The target was a lipocalin-like domain-containing protein from Bacteroidales, possibly a single domain of it: MKKLLLCLLSGVMSLTSCESSDPEGLADPMKWSTVPSGLKNGELKVEAEGGSSLFACKNYKSFWISSVKEEGKFKENTSYKEFDGGWYLVKIEDNELKVIINRNETNASRSFTVCVEAGNAFDEFKFVQDAARQ

The starting binder was an antibody Fv, numbered sequentially along each chain: VH: QVQLVQSGAEVKKPGASVKVSCKGSGYTFTKDNIHWVRQAPGQRLEWIGEINPYYLKKKYNQKFKGRVTLTVDISASTAYMELSSLRSEDTAVYYCARLYVSDEDDHALDIWGQGTLVTVSS VL: DVVMTQSPLSLPVTPGEPASISCRSSQSLDDSDADIWFNWYLQKPGQSPQLLIYGISNLDSGVPDRFSGSGSGTDFTLKISRVEAEDVGVYYCMQRDPRLVTFGQGTKVEIK

Modelled complex:
Amino acid sequence: MKKLLLCLLSGVMSLTSCESSDPEGLADPMKWSTVPSGLKNGELKVEAEGGSSLFACKNYKSFWISSVKEEGKFKENTSYKEFDGGWYLVKIEDNELKVIINRNETNASRSFTVCVEAGNAFDEFKFVQDAARQ
Amino acid sequence: QVQLVQSGAEVKKPGASVKVSCKGSGYTFTKDNIHWVRQAPGQRLEWIGEINPYYLKKKYNQKFKGRVTLTVDISASTAYMELSSLRSEDTAVYYCARLYVSDEDDHALDIWGQGTLVTVSS
Amino acid sequence: DVVMTQSPLSLPVTPGEPASISCRSSQSLDDSDADIWFNWYLQKPGQSPQLLIYGISNLDSGVPDRFSGSGSGTDFTLKISRVEAEDVGVYYCMQRDPRLVTFGQGTKVEIK
């Protein structure tokens, strides 16, 4: 049975929209007091110019990088608090996740996904950067 | 009451595999990671790995690379540890334990299973 | 590799007397770029390990106040102010980071 893994926990944790769907004693999901403008369902569109994004976690004082994927492929040997993907930099300091994305000078859109963890809780953010403007 | 209850003792030949179960009750099984720890006779506790039952994220002690597999059956609230290519030095009591994370973000293994003796002998 | 070294490995005590157990980690809690957690566990004879102290100094629920923990950096101490018969067993220190858990060798406390 895969509907619990696919539908309920991922969707509900990302979109905790209604007060009645989250019992008071279940505060295990990571919750964010700050997210980048335009974040939707864990995905952020980034213009070709690049930019920086800030996430601040409100219910965990510290968290770390669990994994990084580019185009569905896991990057290995990530450190706990930093990953340099060449065209992006992921840093965690205290309760903040900072993501810096360079200008895209290529003709193709590009993306990566960061999974973070705080003990029993995990969260995931995908960044999709537009191709260079002509 | 919060409990972890493990499967019974096993006797195995070298080269075989063993699968130990750990059933959680009295709490929401998917909320907390399950750790696996073993203790050979007269030896220290040795960490094997951990699994998150909701996201199925796994971490392994590199010492066991390629020989250990952690899985869960969420509908049965049960975690499993499978160790393959058994050797005599794998004779140990195998424990599961729950990861507790406090409001101050302290981590601890707060609830332990009763242990499962696995004996590997020719 | 992280190495946790306990001292002493064997600690015979007289009931009512204090006991002290040291644990030294090869990795400083202050010098790691990862979060690090430190705990003490007691394994009584014939039982599973049980949590005793978490966060260096916080007693788990139901642990008597004769137990205390302290330390920083690489050096940690568990103290029992007045040992009782129920305190016999093997005491383990443990250090966790997000990817590794390491235990000390254990200190066997027994009544002499």

The site had two main patches. The target's Trp64 and Tyr80 met mostly VL loops, with Ser62 and Lys81 as polar partners nearby. The target's stretch from Glu117 to Phe122 met VH, offering hydrogen bonds at Asn120 and an aromatic surface at Phe122. Antibody residues carry the label VH or VL here, and all others belong to the target. Every structure and every effect on binding was predicted by computation, and none was measured.

Round 1 changed VL Asp97 to Lys in CDR-L3, where the aspartate lay against Tyr80 and hydrogen-bonded to it. The variant was level with the start by the score. Lysine only grazed Tyr80, which suggested that the aspartate's bond was dispensable. The starting sequence remained the working design.

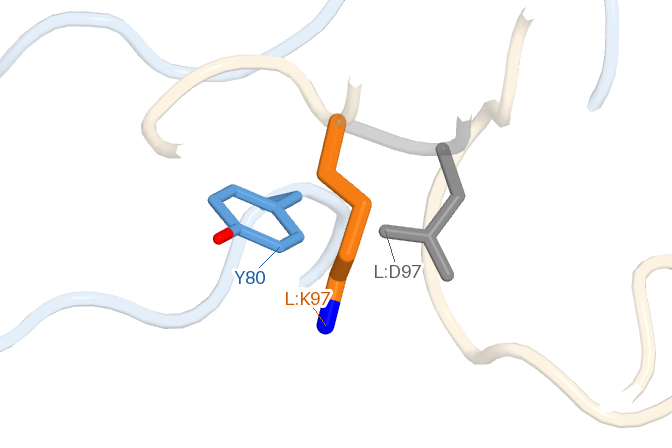
VL Asp97 to Lys is shown beside Tyr80, with the old side chain gray, the new one orange and the target blue. The close-ups each come from a single predicted structure, whose polar contacts are dashed; the discussion ignores those that don't recur across predictions.

Round 2 combined VH Asp32 to Tyr, in CDR-H1, with VL Asp97 to Thr. These aspartates had hydrogen-bonded to Asn120 and Tyr80, respectively. The pair was superior by the score and became the working design. Each new residue merely brushed the old partner, while VL Arg99 traded its bonding with Thr78 for the backbone of Asn77. Removing carboxylates, which are costly to withdraw from water, may have helped, but the contacts showed no clear cause and neither mutation could be credited alone.

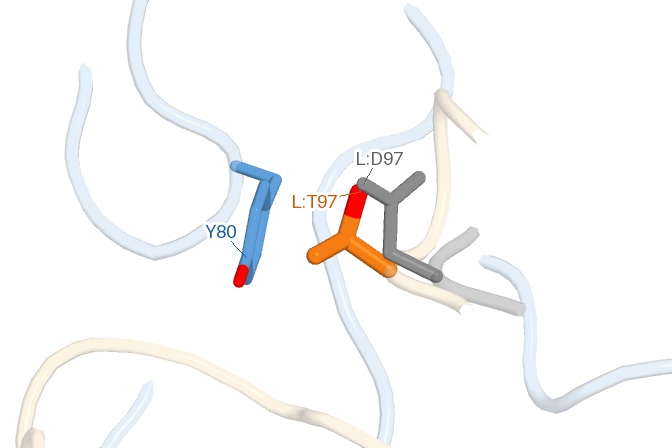
VL Asp97 to Thr is shown with the target's Tyr80.

In round 3, the mutation was VH Tyr100 to Trp, at a CDR-H3 position with no lasting target contact. The score was essentially unchanged, and tyrosine was kept. The larger ring also found no partner, and VH Asp105 lost its packing against Lys61 at no evident cost.

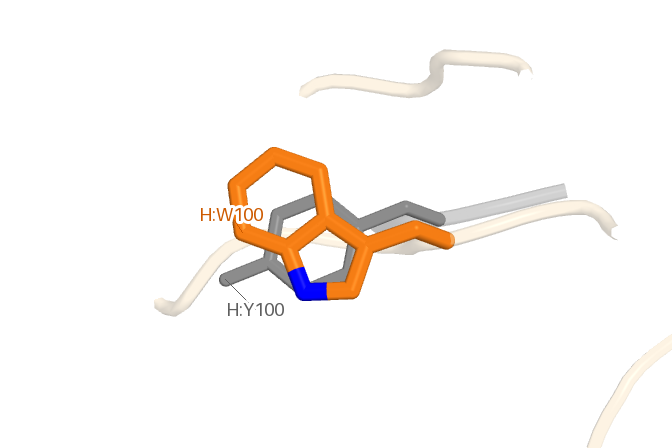
VH Tyr100 to Trp is shown with no target residue near enough to draw.

Round 4 paired VH Lys31 to Phe with VH Leu99 to Phe. The CDR-H1 lysine had rested on Leu26 and Ala27, while the CDR-H3 leucine lay against Gly119 and Asn120 and bonded to the latter through its backbone. By the score the variant was inferior, and it was dropped. Both rings preserved those contacts, VH Phe31 added Gly25, and VH Tyr55 bonded to the Phe122 backbone, but VH Asn33 lost its packing on Asn120. Extra bulk may have fitted poorly, though the contacts did not show which ring was responsible.

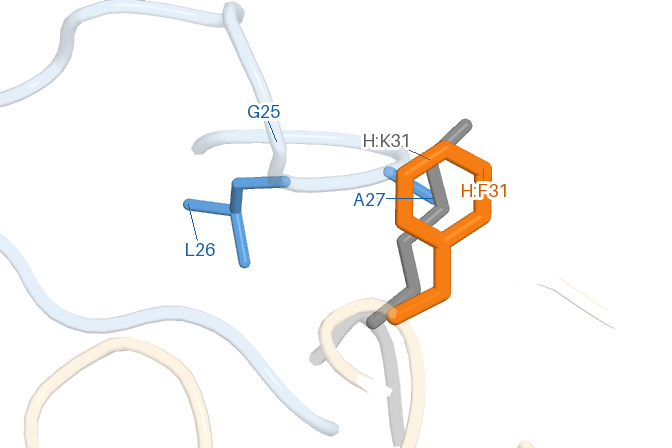
VH Lys31 to Phe is shown with the target's Gly25, Leu26 and Ala27.

Round 5 changed VL Ala34 to Ile in CDR-L1, where the alanine touched Tyr80. The result tied with the working design and was not adopted. Isoleucine reached only the same tyrosine, so its added surface apparently bought little. Elsewhere, VH Tyr55 left Leu26 and VL Arg99 lost its bond to Asn77.

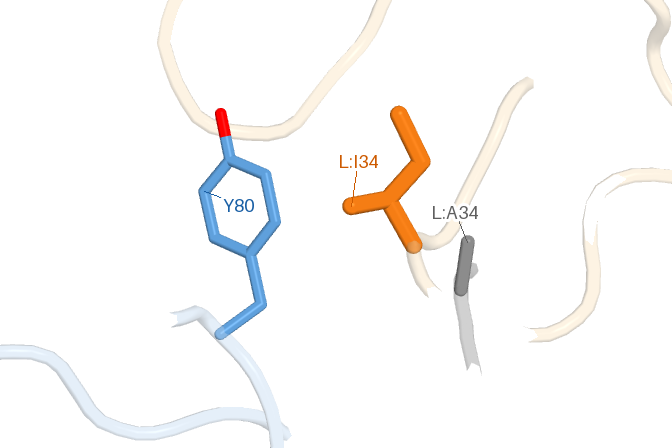
VL Ala34 to Ile appears next to the target's Tyr80.

Round 6 tested VH Tyr55 to Val, replacing a CDR-H2 ring that lay against Leu26 and Phe122. This proved inferior by the score, so tyrosine stayed. Valine still touched Phe122 but not Leu26, and Asn120 gained a bond from the VH Lys31 backbone while losing packing from VH Leu99. A short, branched side chain probably covered Phe122 less well than an aromatic ring.

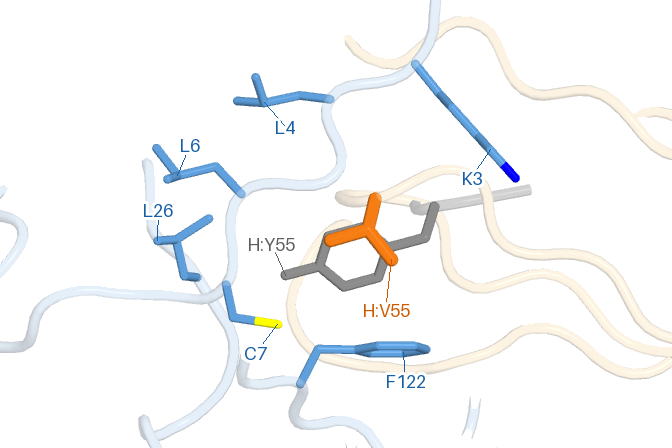
VH Tyr55 to Val is shown among target residues including Cys7, Leu26 and Phe122.

Round 7 joined VH Asp105 to Arg with VL Arg99 to Lys. The CDR-H3 aspartate had touched Tyr60 and Lys61 and bonded to the Lys61 backbone. The CDR-L3 arginine had lain against Tyr80 and bonded to the backbones of Ile65 and Asn77. The variant was neither superior nor inferior, and was set aside. VH Arg105 retained only packing on Lys61, while VL Lys99 kept Asn77 and Tyr80. Lysine, also a long hydrogen-bond donor, seemed able to do much of the arginine's work.

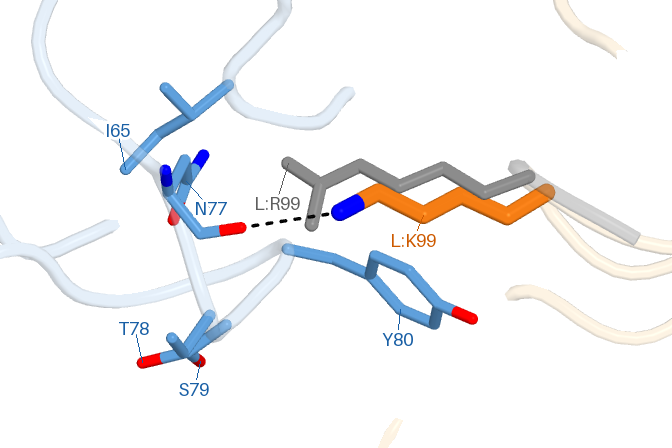
VL Arg99 to Lys is shown with the target's Ile65 and Asn77 through Tyr80.

In round 8, VH Lys31 to Phe accompanied VL Pro98 to Met. The lysine had contacted Leu26 and Ala27, and the proline had sat against both Trp64 and Tyr80. The variant was far inferior by the score and was discarded. It could not be placed reliably on the target, so no new contacts could be read. Proline's rigid ring may have shaped CDR-L3 to fit the aromatic patch, but VH Phe31 had also appeared in an earlier inferior variant and could have shared the blame.

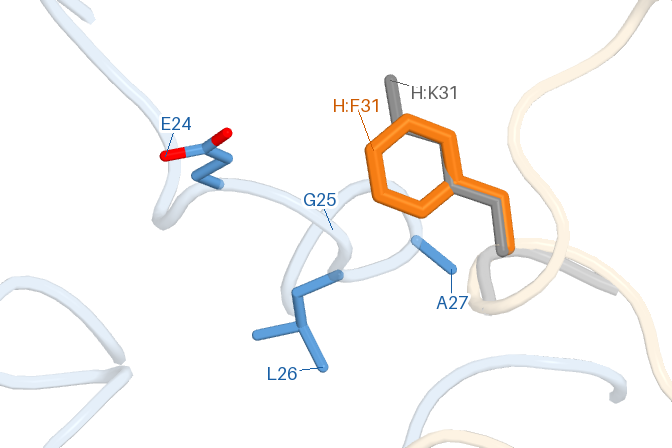
VH Lys31 to Phe is overlaid on the earlier design's pose, near the target's Glu24 through Ala27.

Round 9 introduced VH Tyr54 to Trp and VH Leu99 to Gln. The CDR-H2 tyrosine had touched Met1, Gly25 and Leu26, and the leucine had met Gly119 and Asn120. The score held about steady, and neither mutation was kept. Tryptophan retained Gly25 and Leu26, while glutamine made a side-chain hydrogen bond to Asn120, which may have offset the lost leucine packing. VH Tyr55 also gained contact with Ala121 and a bond to the Phe122 backbone.

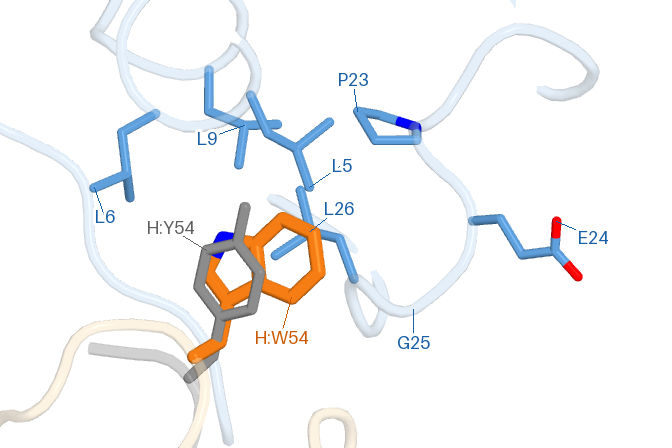
VH Tyr54 to Trp is shown with target residues including Leu6, Gly25 and Leu26.

Round 10 changed VH Tyr54 to Gly, removing the side chain that met Met1, Gly25 and Leu26. By the score the two designs were comparable, and the working design stood. Glycine only skimmed Leu6 and Leu26, so the ring's contacts appeared to contribute little to predicted binding.

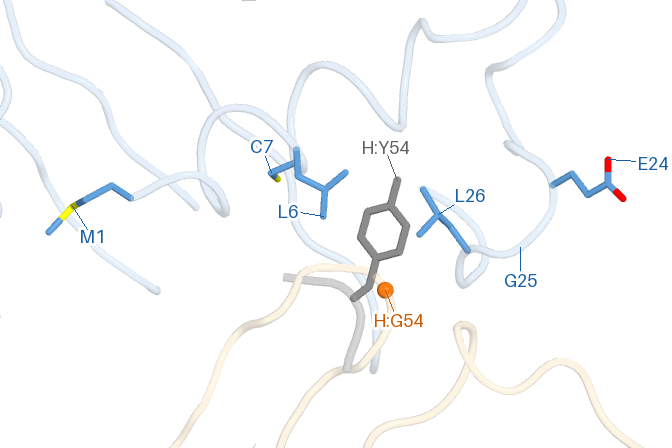
VH Tyr54 to Gly is shown with target residues including Met1, Leu6 and Leu26.

Round 11 took VH Tyr54 to Phe, deleting just the hydroxyl from the same ring. The outcome was inferior by the score, and the mutation was rejected. Phenylalanine kept Gly25 and Leu26 but lost Met1, and VL Arg99 lost its bond to Asn77. Each loss had occurred before without penalty, so the contacts did not explain this result.

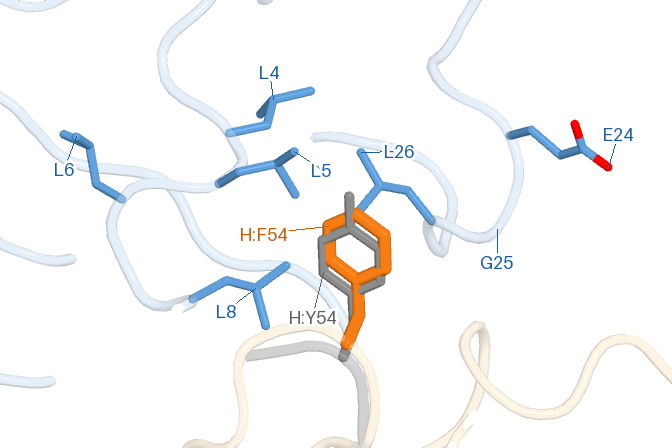
VH Tyr54 to Phe appears among target residues including Leu5, Gly25 and Leu26.

Round 12 changed VL Trp37 to Phe in CDR-L1, where the indole lay against Trp64. The score placed this variant as superior, and it became the working design. Phenylalanine maintained the contact, and VL Asp35 now packed against Trp64 too, although VH Asp105 lost its packing on Lys61. The smaller ring plausibly let the loop settle more closely around the target's tryptophan.

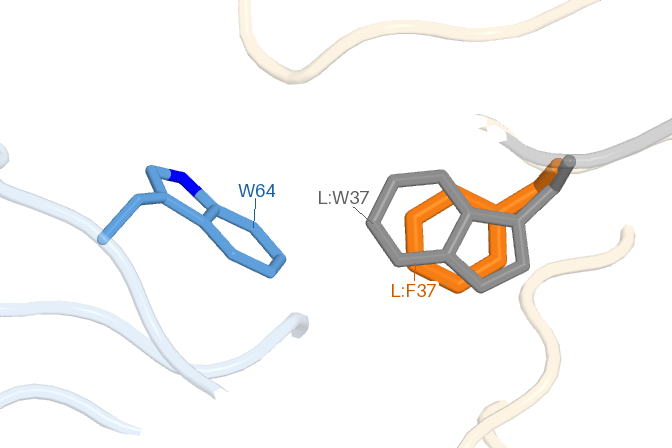
VL Trp37 to Phe is shown against the target's Trp64.

In round 13, VH Tyr55 to Arg replaced the ring resting on Phe122. The variant was inferior by the score and was not retained. Arginine still touched Phe122 and formed a salt bridge with Glu124, while VH Glu104 lost its bridge to Lys61. Together with the valine result, this suggested that Phe122 favored an aromatic neighbor, for which a new ion pair was no substitute.

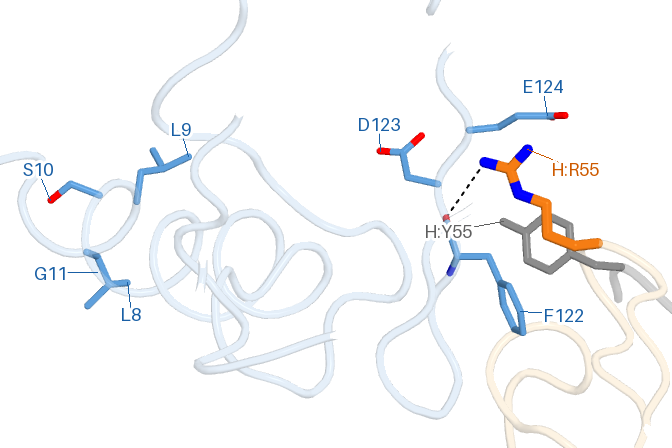
VH Tyr55 to Arg is shown with target residues including Phe122, Asp123 and Glu124.

Round 14 combined VH Glu104 to Asp with VL Asp35 to Pro. The CDR-H3 glutamate had paired with Lys61. The CDR-L1 aspartate had hydrogen-bonded to Ser62, touched Trp64 and formed a salt bridge with Lys81. Inferior by the score, the pair was dropped. VH Asp104 preserved its bridge, whereas VL Pro35 offered only packing against Trp64 and Tyr80. The lost polar bonds in VL were the likelier cause.

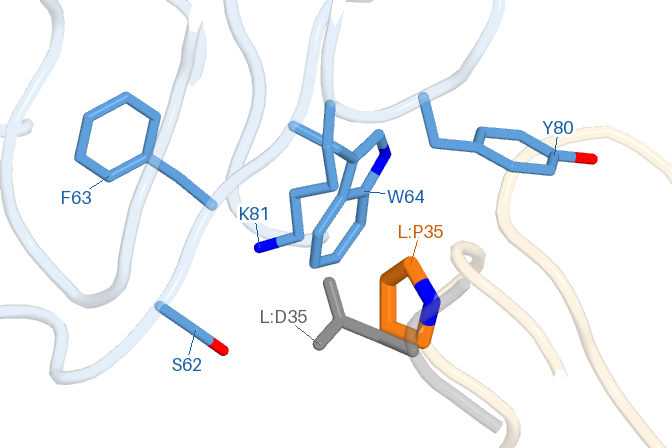
VL Asp35 to Pro is shown with the target's Ser62, Phe63, Trp64, Tyr80 and Lys81.

Round 15 paired VH Asp105 to Ser with VL Asp35 to Pro. The VH aspartate had touched Tyr60 and bonded to the Lys61 backbone, and the VL aspartate had engaged Ser62, Trp64 and Lys81. This variant too was inferior and was discarded. Serine kept the backbone bond, but proline again lacked the polar bonds, and VL Thr97 lost the bond and packing it had by then formed with Tyr80. The repeated result implicated proline, although it was never tested alone.

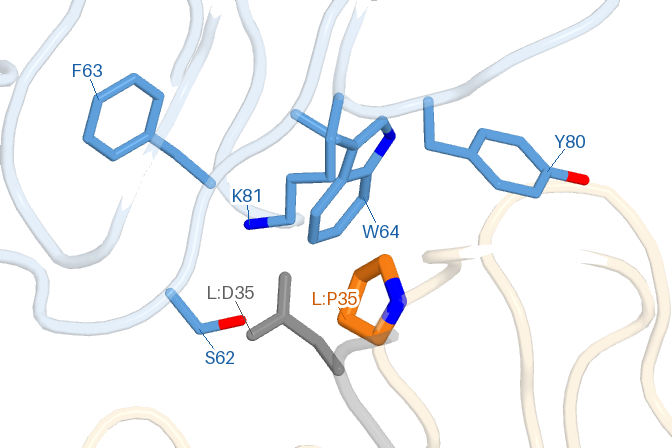
VL Asp35 to Pro appears beside the target's Ser62 through Trp64, Tyr80 and Lys81.

Round 16 changed VH Asp103 to Glu, at a CDR-H3 position without a stable target partner. The score showed no real difference, and aspartate was kept. Glutamate likewise found no partner. The bridge from VH Glu104 to Lys61 disappeared, suggesting that it mattered little.

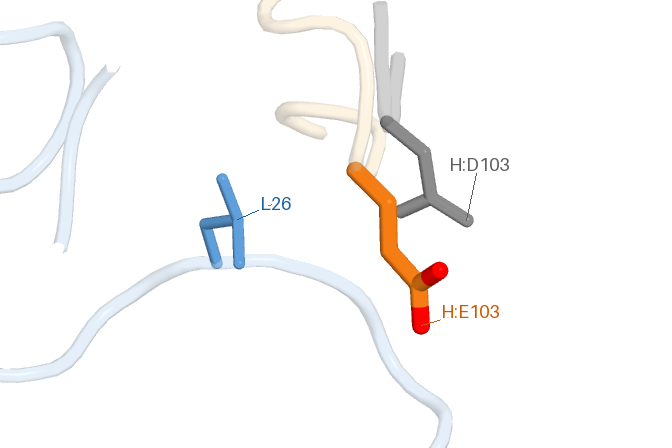
VH Asp103 to Glu is shown with the target's Leu26.

The best design overall came from round 12 and carried VH Asp32 to Tyr, VL Trp37 to Phe and VL Asp97 to Thr. It was far superior to the start by the score, and its interface was predicted with confidence.

Its sequence was: VH: QVQLVQSGAEVKKPGASVKVSCKGSGYTFTKYNIHWVRQAPGQRLEWIGEINPYYLKKKYNQKFKGRVTLTVDISASTAYMELSSLRSEDTAVYYCARLYVSDEDDHALDIWGQGTLVTVSS VL: DVVMTQSPLSLPVTPGEPASISCRSSQSLDDSDADIFFNWYLQKPGQSPQLLIYGISNLDSGVPDRFSGSGSGTDFTLKISRVEAEDVGVYYCMQRTPRLVTFGQGTKVEIK

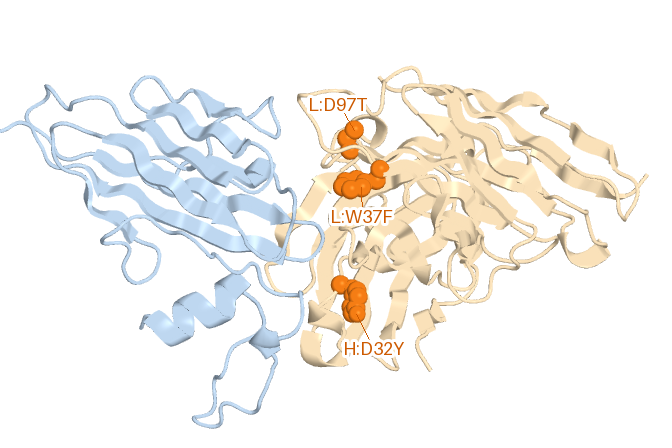
The whole final complex is shown with the target pale blue, the binder pale orange and the side chains that differ from the start as orange spheres.

The predictions favored a binder that fitted closely around the target's aromatic residues and supplied polar partners beside them. At Trp64 and Tyr80, this meant Phe rather than Trp at VL 37, probably a compact proline at VL 98, and a long donor such as Arg or Lys at VL 99. An aspartate at VL 35 appeared important for Ser62 and Lys81. At the other patch, the favored design placed an aromatic ring at VH 55 against Phe122, while VH Asn33, VH Asn52 and the VH Leu99 backbone bonded to Asn120, and VH Lys59 paired with Glu117. Those asparagines and that lysine were never varied.

Neutral residues at VH 32 and VL 97 were favored as a pair over the original aspartates. The predictions disfavored Val or Arg at VH 55, Phe at VH 54, and the combinations containing Pro at VL 35, Met at VL 98, or Phe at VH 31 or VH 99. Enlarging side chains that had no steady target contact brought no predicted gain.